# Nanobody edits against a spider DUF4219 domain-containing protein

A tryptophan, flanked by a methionine and an isoleucine, marked the hydrophobic center of the site on the target, a DUF4219 domain-containing protein from Araneus ventricosus.

Target sequence: MEVNSSIPVLTQNNWNTWKRDMQVLLMHYGCWQFIIKTEPVDPDVGSTYKEKYDFQLRKDRTPTLIYTNISSELKSLISDTTDGAVAWKILKNHFEAMTREHG

Starting nanobody: QVQLQESGGGLVQPGGSLRLSCAASGSDISTYSVGWYRQAPGKQREPVAISFEGGGIAYAEPVKGRFTISRDNAQNKVYLQMNSLKPEDTAVYYCWLYDDDDDEQSWGQGTQVTVSS

Here is the predicted structure of the unmutated complex.
């Protein structure tokens, strides 16, 4: 079954819906573990070449999935980061402070 | 200083079911993301199912449709119903709690699930 990789683009008004959809998407691609501030342990010890390649692929994909699913207005918030956890935290802080103020 | 205690692991035949339980103490889980990770021999620990603090629920692709996470905030417990188990589900399963605001994790000691014919 083909995965639906199309989620609504993040705008100023859909943070909660986008967050939920993005969390599901990141879990689907095995990328959610790279959102946590502490990154996963490097797989060097006891790992095969295939496992190291898969780890790096998912690590690089995480910020890409975030960046490609937000509006161009919001991309400047995370344009200086190549780390998925940092990108996520920036967006979360931006919207969750705003959400409290505007209901 | 959240403490997490898993139970319910064991040996089961392929196609069987298990229900894992996790009892939390030291804090109320209602404001945290909670869930289950697993670690197979020689592999890194990976997320399996997460009940996010905002109410969202997500599953890793290999378990989607077979596993169901639930929580009982009143009893401070988290559950994982595991159906249609496969040998590749064999792993130590860890209860996990995450404080997203402080970026702090808590882990249980793990419970072994072995799926073997």
């Amino acid at each position: 079954m083909e995965v639906n990789s199309s989620i609504p683009v993040l705008t100023q008004n859909n943070w909660n819906t986008w967050k939920r959809d993005m969390q599901v998407l990141l879990m689907h691609y095995g990328c959610w573990q790279f959102i946590i501030k502490t990154e996963p342990v490097d797989p060097d010890v006891g790992s095969t070449y295939k496992e190291k390649y898969d780890f790096q692929l998912r690590k690089d994909r995480t910020p890409t999935l975030i960046y490609t699913n937000i509006s161009s207005e919001l991309k400047s918030l995370i344009s200086d980061t190549t780390d998925g956890a940092v990108a996520w935290k920036i967006l979360k802080n931006h919207f969750e402070a705003m959400t409290r103020e505007h209901g | 200083q959240v403490q997490l205690q898993e139970s319910g692991g064991g040996l089961v035949q392929p196609g069987g079911s298990l229900r894992l339980s996790c009892a939390a103490s030291g804090s109320d889980i209602s404001t945290y993301s909670v869930g289950w990770y697993r670690q197979a021999p020689g592999k890194q620990r990976e997320p399996v199912a997460i009940s996010f603090e905002g109410g969202g629920i997500a599953y890793a692709e290999p378990v989607k449709g077979r596993f169901t996470i639930s929580r009982d905030n009143a009893q401070n417990k988290v559950y994982l119903q595991m159906n249609s188990l496969k040998p590749e589900d064999t792993a130590v399963y860890y209860c996990w709690l995450y404080d997203d605001d402080d970026d702090e994790q808590s882990w249980g000691q793990g419970t072994q699930v072995t799926v073997s014919s």

All structures were computed, and each edit's effect was judged from the predicted interface rather than measured. Numbering is sequential along each chain and follows no antibody scheme. Each design edited the template, meaning the best nanobody so far, and was compared with it.

## Design 1

Y to R at position 59, in CDR2, was predicted to be strongly deleterious. The tyrosine had only grazed target M27, yet with arginine the nanobody could not be placed reliably. So light a contact did not explain the loss.

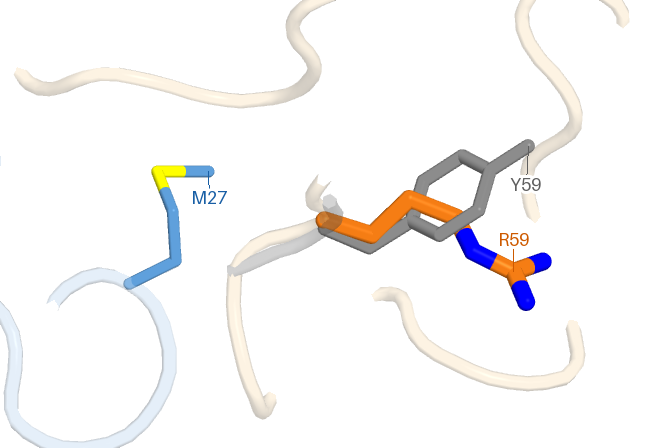
Y to R at position 59, overlaid on the template's pose, with the old side chain gray, the new one orange and target M27 blue. Dashes in these pictures mark polar contacts in a single prediction; a bond that most other predictions lack is treated as absent in the text.

## Design 2

Two CDR3 edits, Y to W at position 98 and Q to N at position 105, decreased predicted affinity. Both original residues had rested on target I36. The larger W98 reached target W32 and I35 as well, while the shorter N105 lay against target T38 instead. Broader hydrophobic contact did not ensure a gain, and neither edit could be blamed alone.

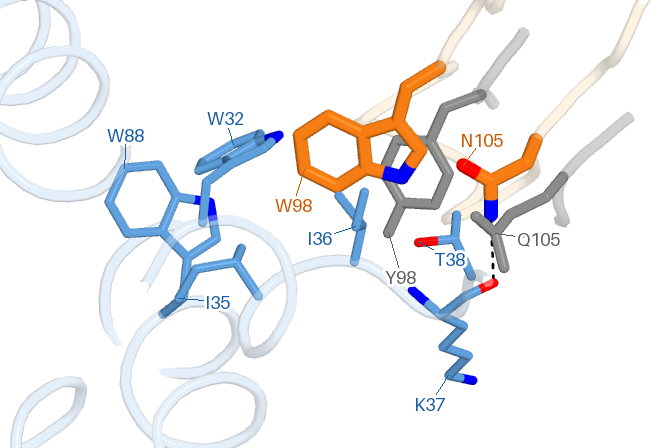
Y to W at position 98 and Q to N at position 105, with target W32, I35, I36 and T38.

## Design 3

The predicted effect of G to D at position 56, in CDR2, was strongly negative. Glycine had brushed target R20, and although aspartate can pair with arginine, no dependable pose emerged. The contacts left this unexplained.

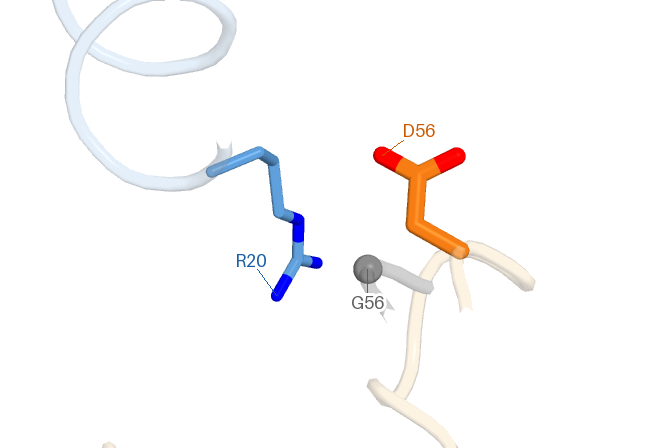
G to D at position 56, beside target R20.

## Design 4

G to L at position 56 with Q to K at position 105 sharply decreased predicted affinity. Added bulk near target R20 or a positive charge near target I36 might have been responsible, but the complex was too uncertain to tell.

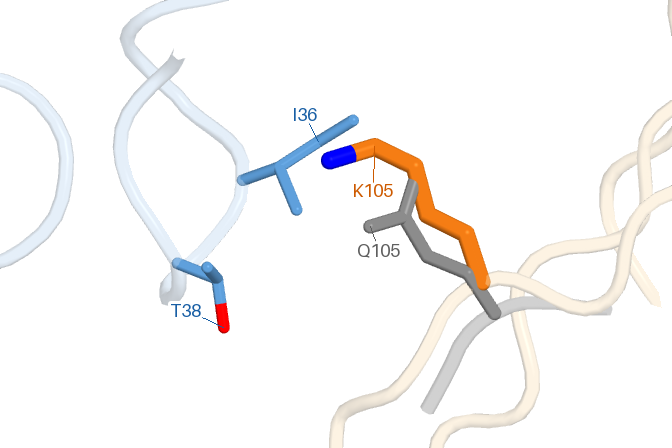
Q to K at position 105, overlaid on the template's pose, with target I36 and T38.

## Design 5

E to D at position 53, in CDR2, was predicted to be beneficial, and this design became the template. Aspartate kept the salt bridge to target K19 and added a hydrogen bond to target Q23. The backbone of binder G54 also bonded to that glutamine, and binder F52 gained contact with target V24. Being one methylene shorter, the acid may have let the loop settle closer to the helix.

Farther away, binder D100 traded its salt bridge with target K92 for a hydrogen bond to target W88 and moved clear of the like-charged target E96. Binder E61 lost its hydrogen bond to target H28.

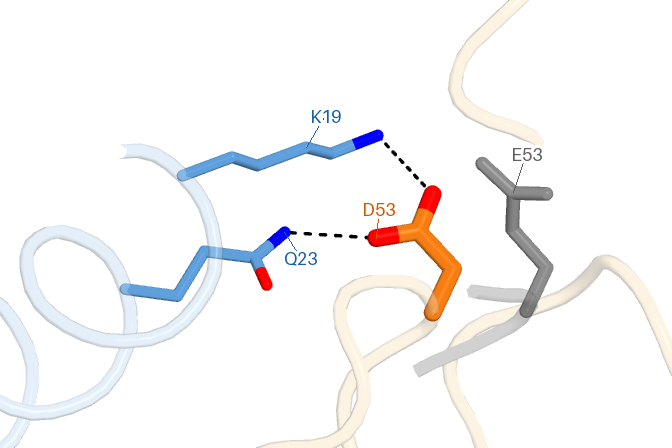
E to D at position 53, with target K19 and Q23.

## Design 6

G to T at position 56 and D to E at position 100 together increased predicted affinity, and both joined D53 in the template. Threonine lay against target R20, which glycine had scarcely reached. In CDR3, the longer E100 gave up the bond to target W88 but formed salt bridges with target K19 and K92, despite lying near target E96.

The pose shifted. Framework Q44 gained hydrogen bonds to target Q33 and the backbone of target D42, plus contact with target P43. Meanwhile binder D53 lost both its polar contacts, and binder F52 left target V24. The gain could not be assigned to either edit alone.

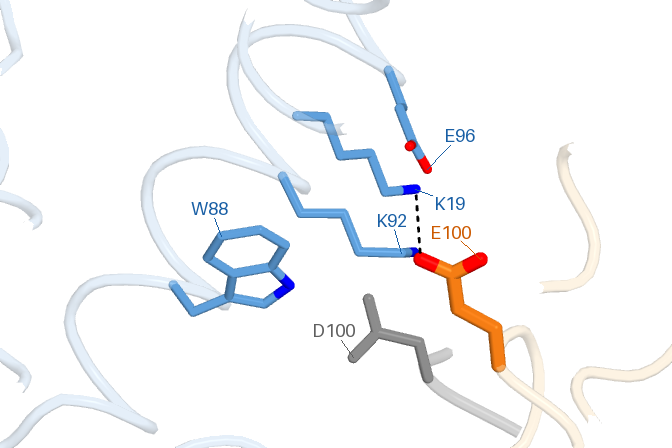
D to E at position 100, with target K19, W88, K92 and E96.

## Design 7

I to L at position 57, in CDR2, was predicted to be neutral and was not kept. Both isomers only skimmed target V24, so their branching probably mattered little.

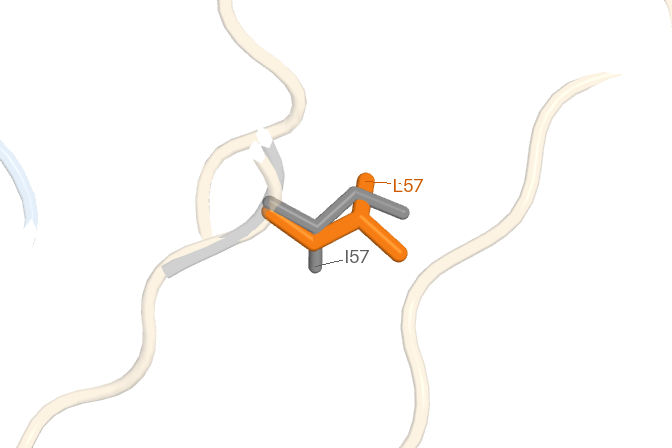
I to L at position 57, with no target residue near enough to draw.

## Design 8

D to S at position 28 with A to G at position 58 left predicted affinity about level, and the template stood. Position 28, in CDR1, made no lasting target contact either way. In CDR2, alanine's methyl group had sat against target V24 and M27, whereas glycine hardly met the methionine. Binder Q44 also lost its bond to target Q33, and binder E100 its bridge to target K92, without evident cost.

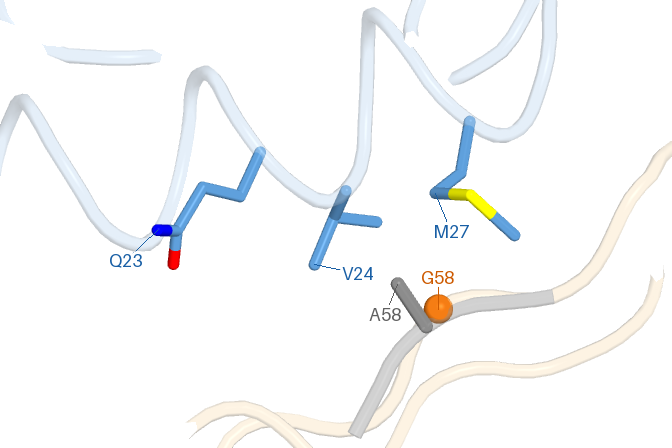
A to G at position 58, with target Q23, V24 and M27.

## Design 9

Alone, D to S at position 28 had a neutral predicted effect and was not retained. Neither side chain engaged the target steadily, though binder Q44 picked up contact with target V41. This suggested that serine had not been masking a glycine penalty in design 8.

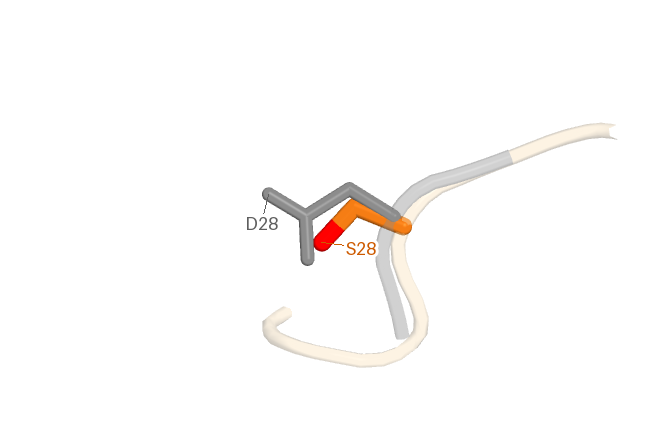
D to S at position 28, with no target residue within drawing range.

## Design 10

Y to W at position 59 with Q to E at position 105 was predicted to be strongly deleterious, leaving no credible pose. Y59 had lightly touched target M27 and H28. Q105 had leaned on target I36 and hydrogen-bonded to the backbone of target K37. Glutamate lacks glutamine's side-chain hydrogen-bond donor, which might have mattered, as might tryptophan's bulk.

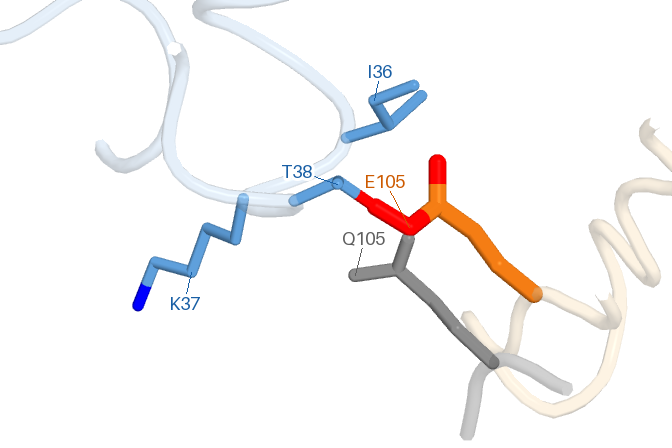
Q to E at position 105, with target I36, K37 and T38.

## Design 11

Predicted affinity held steady with Y to F at position 98, and the template kept tyrosine. Either ring rested on target I36, so the hydroxyl seemed dispensable. Binder E100 again lost its bridge to target K92 without apparent penalty.

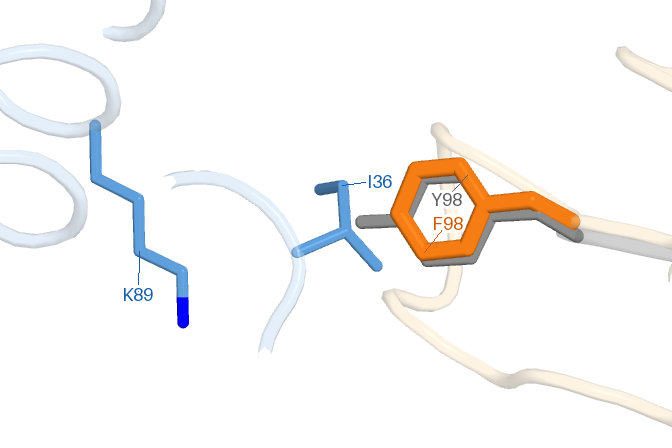
Y to F at position 98, with target I36 and K89.

## Design 12

Y to Q at position 59 was predicted to be neutral and was not carried forward. Glutamine grazed target M27 and H28 just as tyrosine had. A ring was thus apparently unnecessary, and the loss in design 1 more likely reflected arginine's charge or length.

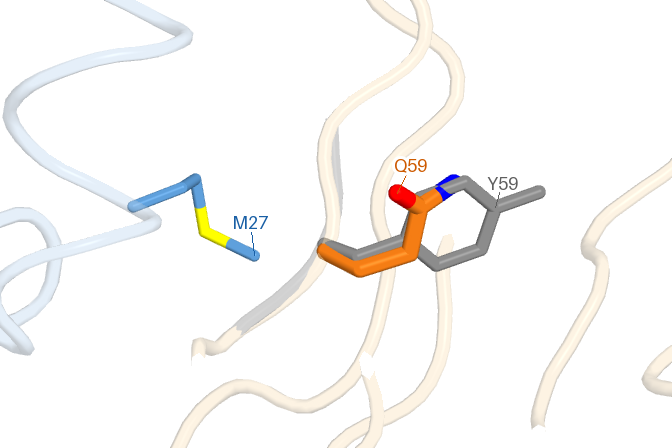
Y to Q at position 59, beside target M27.

## Design 13

W to Y at position 96 with Y to F at position 98 made little predicted difference, so the template stayed. Binder W96, in CDR3, had only brushed target W32 and I36. Its replacement lay on target T38, while F98 covered target W32 as well as I36.

Binder G42 gained a backbone hydrogen bond to target S47, and binder E100 exchanged its bridge to target K92 for contacts with target I36 and W88. Binder Q105 came off that isoleucine. These gains and losses may have canceled.

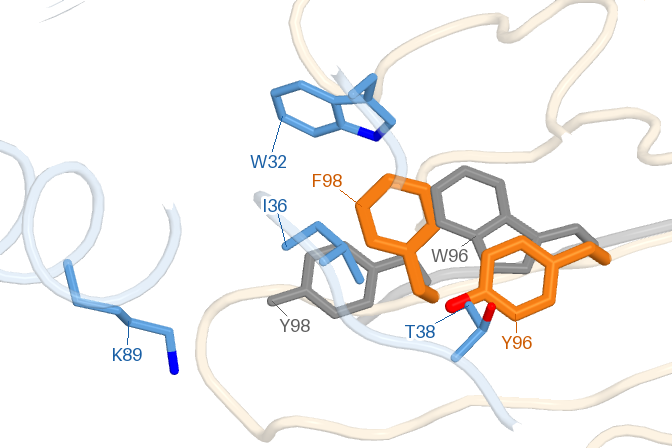
W to Y at position 96 and Y to F at position 98, with target W32, I36, T38 and K89.

## Design 14

F to Y at position 52 with E to D at position 100 had a strongly negative predicted effect, and the pose became unreliable. F52, in CDR2, had nestled among target Q23, M27 and W32, where an added hydroxyl might not fit. Shortening E100 could have broken its bridges to target K19 and K92, although earlier templates had accommodated aspartate.

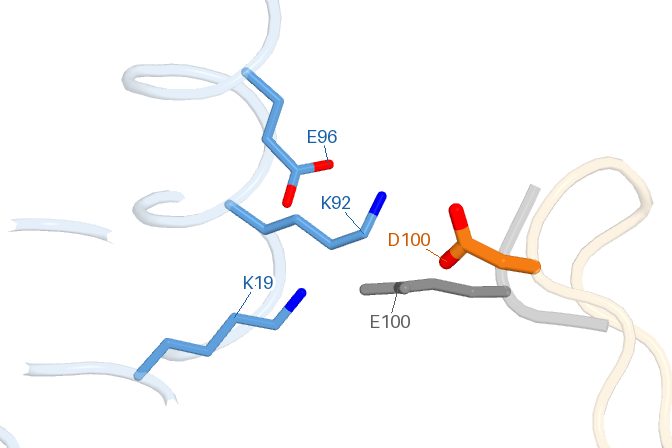
E to D at position 100, overlaid on the template's pose, with target K19, K92 and E96.

## Design 15

With A to G at position 58 and Y to R at position 98, predicted affinity decreased. Glycine again gave up most contact with target V24 and M27, while arginine still lay on target I36. Despite new backbone hydrogen bonds elsewhere, binder E100 lost its bridge to target K19, and binder Q44 lost target Q33 and P43. Since G58 had been tolerated in design 8, arginine was the likelier cause, perhaps because target lysines lay nearby.

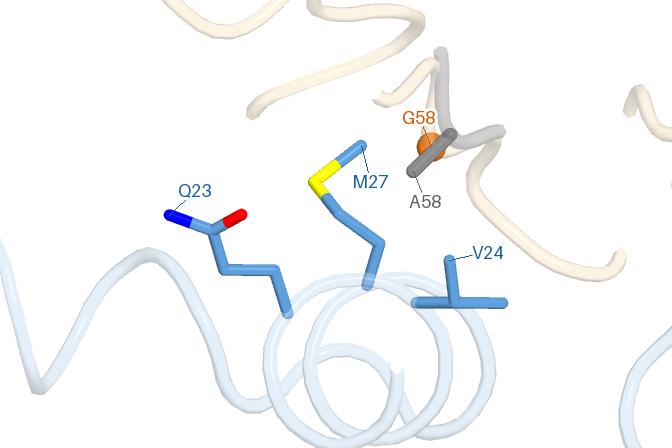
A to G at position 58, facing target Q23, V24 and M27.

## Design 16

E to F at position 100 greatly decreased predicted affinity, and no trustworthy pose remained. An uncharged ring could not replace glutamate's salt bridges to target K19 and K92, and its bulk probably suited this polar patch poorly.

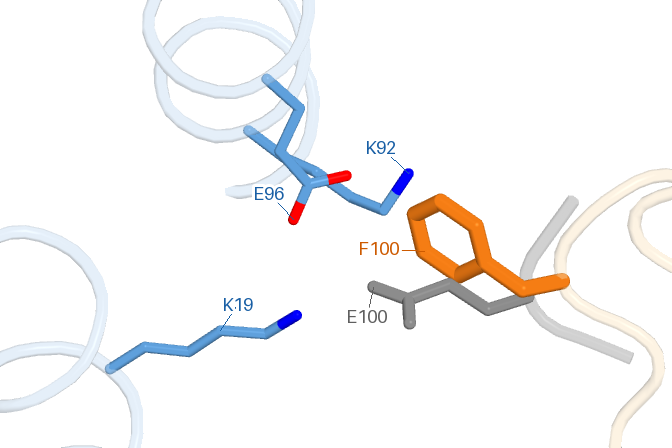
E to F at position 100, overlaid on the template's pose, with target K19, K92 and E96.

## Design 17

F to Y at position 52 with Y to L at position 59 was predicted to be strongly deleterious, with no reliable placement. F52 had pressed against target Q23, M27 and W32, while Y59 had been peripheral. The parallel with design 14 cast suspicion on Y52, though it was never tested alone.

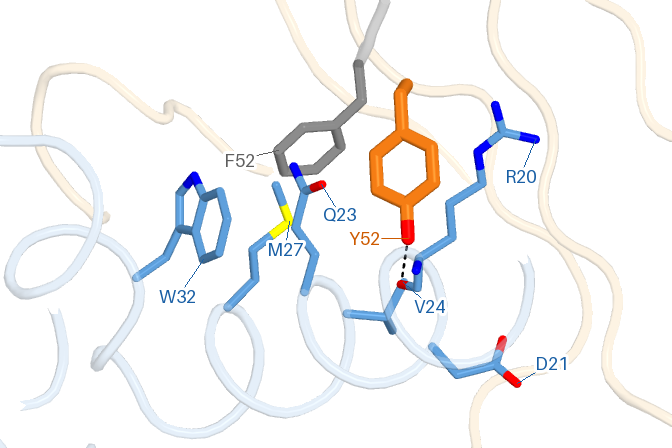
F to Y at position 52, with target Q23, V24, M27 and W32.

## What the target favored

Design 6 was the best overall, carrying E to D at position 53, G to T at position 56 and D to E at position 100. Its predicted affinity was far above the starting nanobody's, and its interface was modelled with moderate confidence.

Final nanobody: QVQLQESGGGLVQPGGSLRLSCAASGSDISTYSVGWYRQAPGKQREPVAISFDGGTIAYAEPVKGRFTISRDNAQNKVYLQMNSLKPEDTAVYYCWLYDEDDDEQSWGQGTQVTVSS

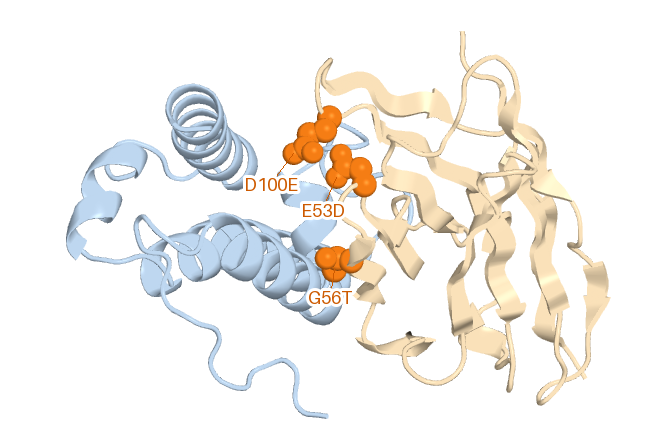
The final complex, with the target pale blue, the binder pale orange and side chains that differ from the start as orange spheres.

The predictions favored hydrophobic cover for target M27 and W32, supplied by binder P47, I50 and F52, and a Y or F at position 98 against target I36. Around this core they favored an acid at position 100 facing target K19 and K92, with glutamate preferred when introduced alongside T56, and aspartate over glutamate at position 53. Binder Q44 and Q105 hydrogen-bonded to the target's backbone, binder Y37 and W107 rested on target T38, and binder D103 paired with target K89.

Binder positions 28, 57, 58 and 96 tolerated the replacements tried, and position 59 accepted glutamine. The predictions argued most directly against D56, R59 and F100 in the binder. Y52, W or R at position 98, and replacements of Q105 also appeared only in poorer designs, but always alongside another edit.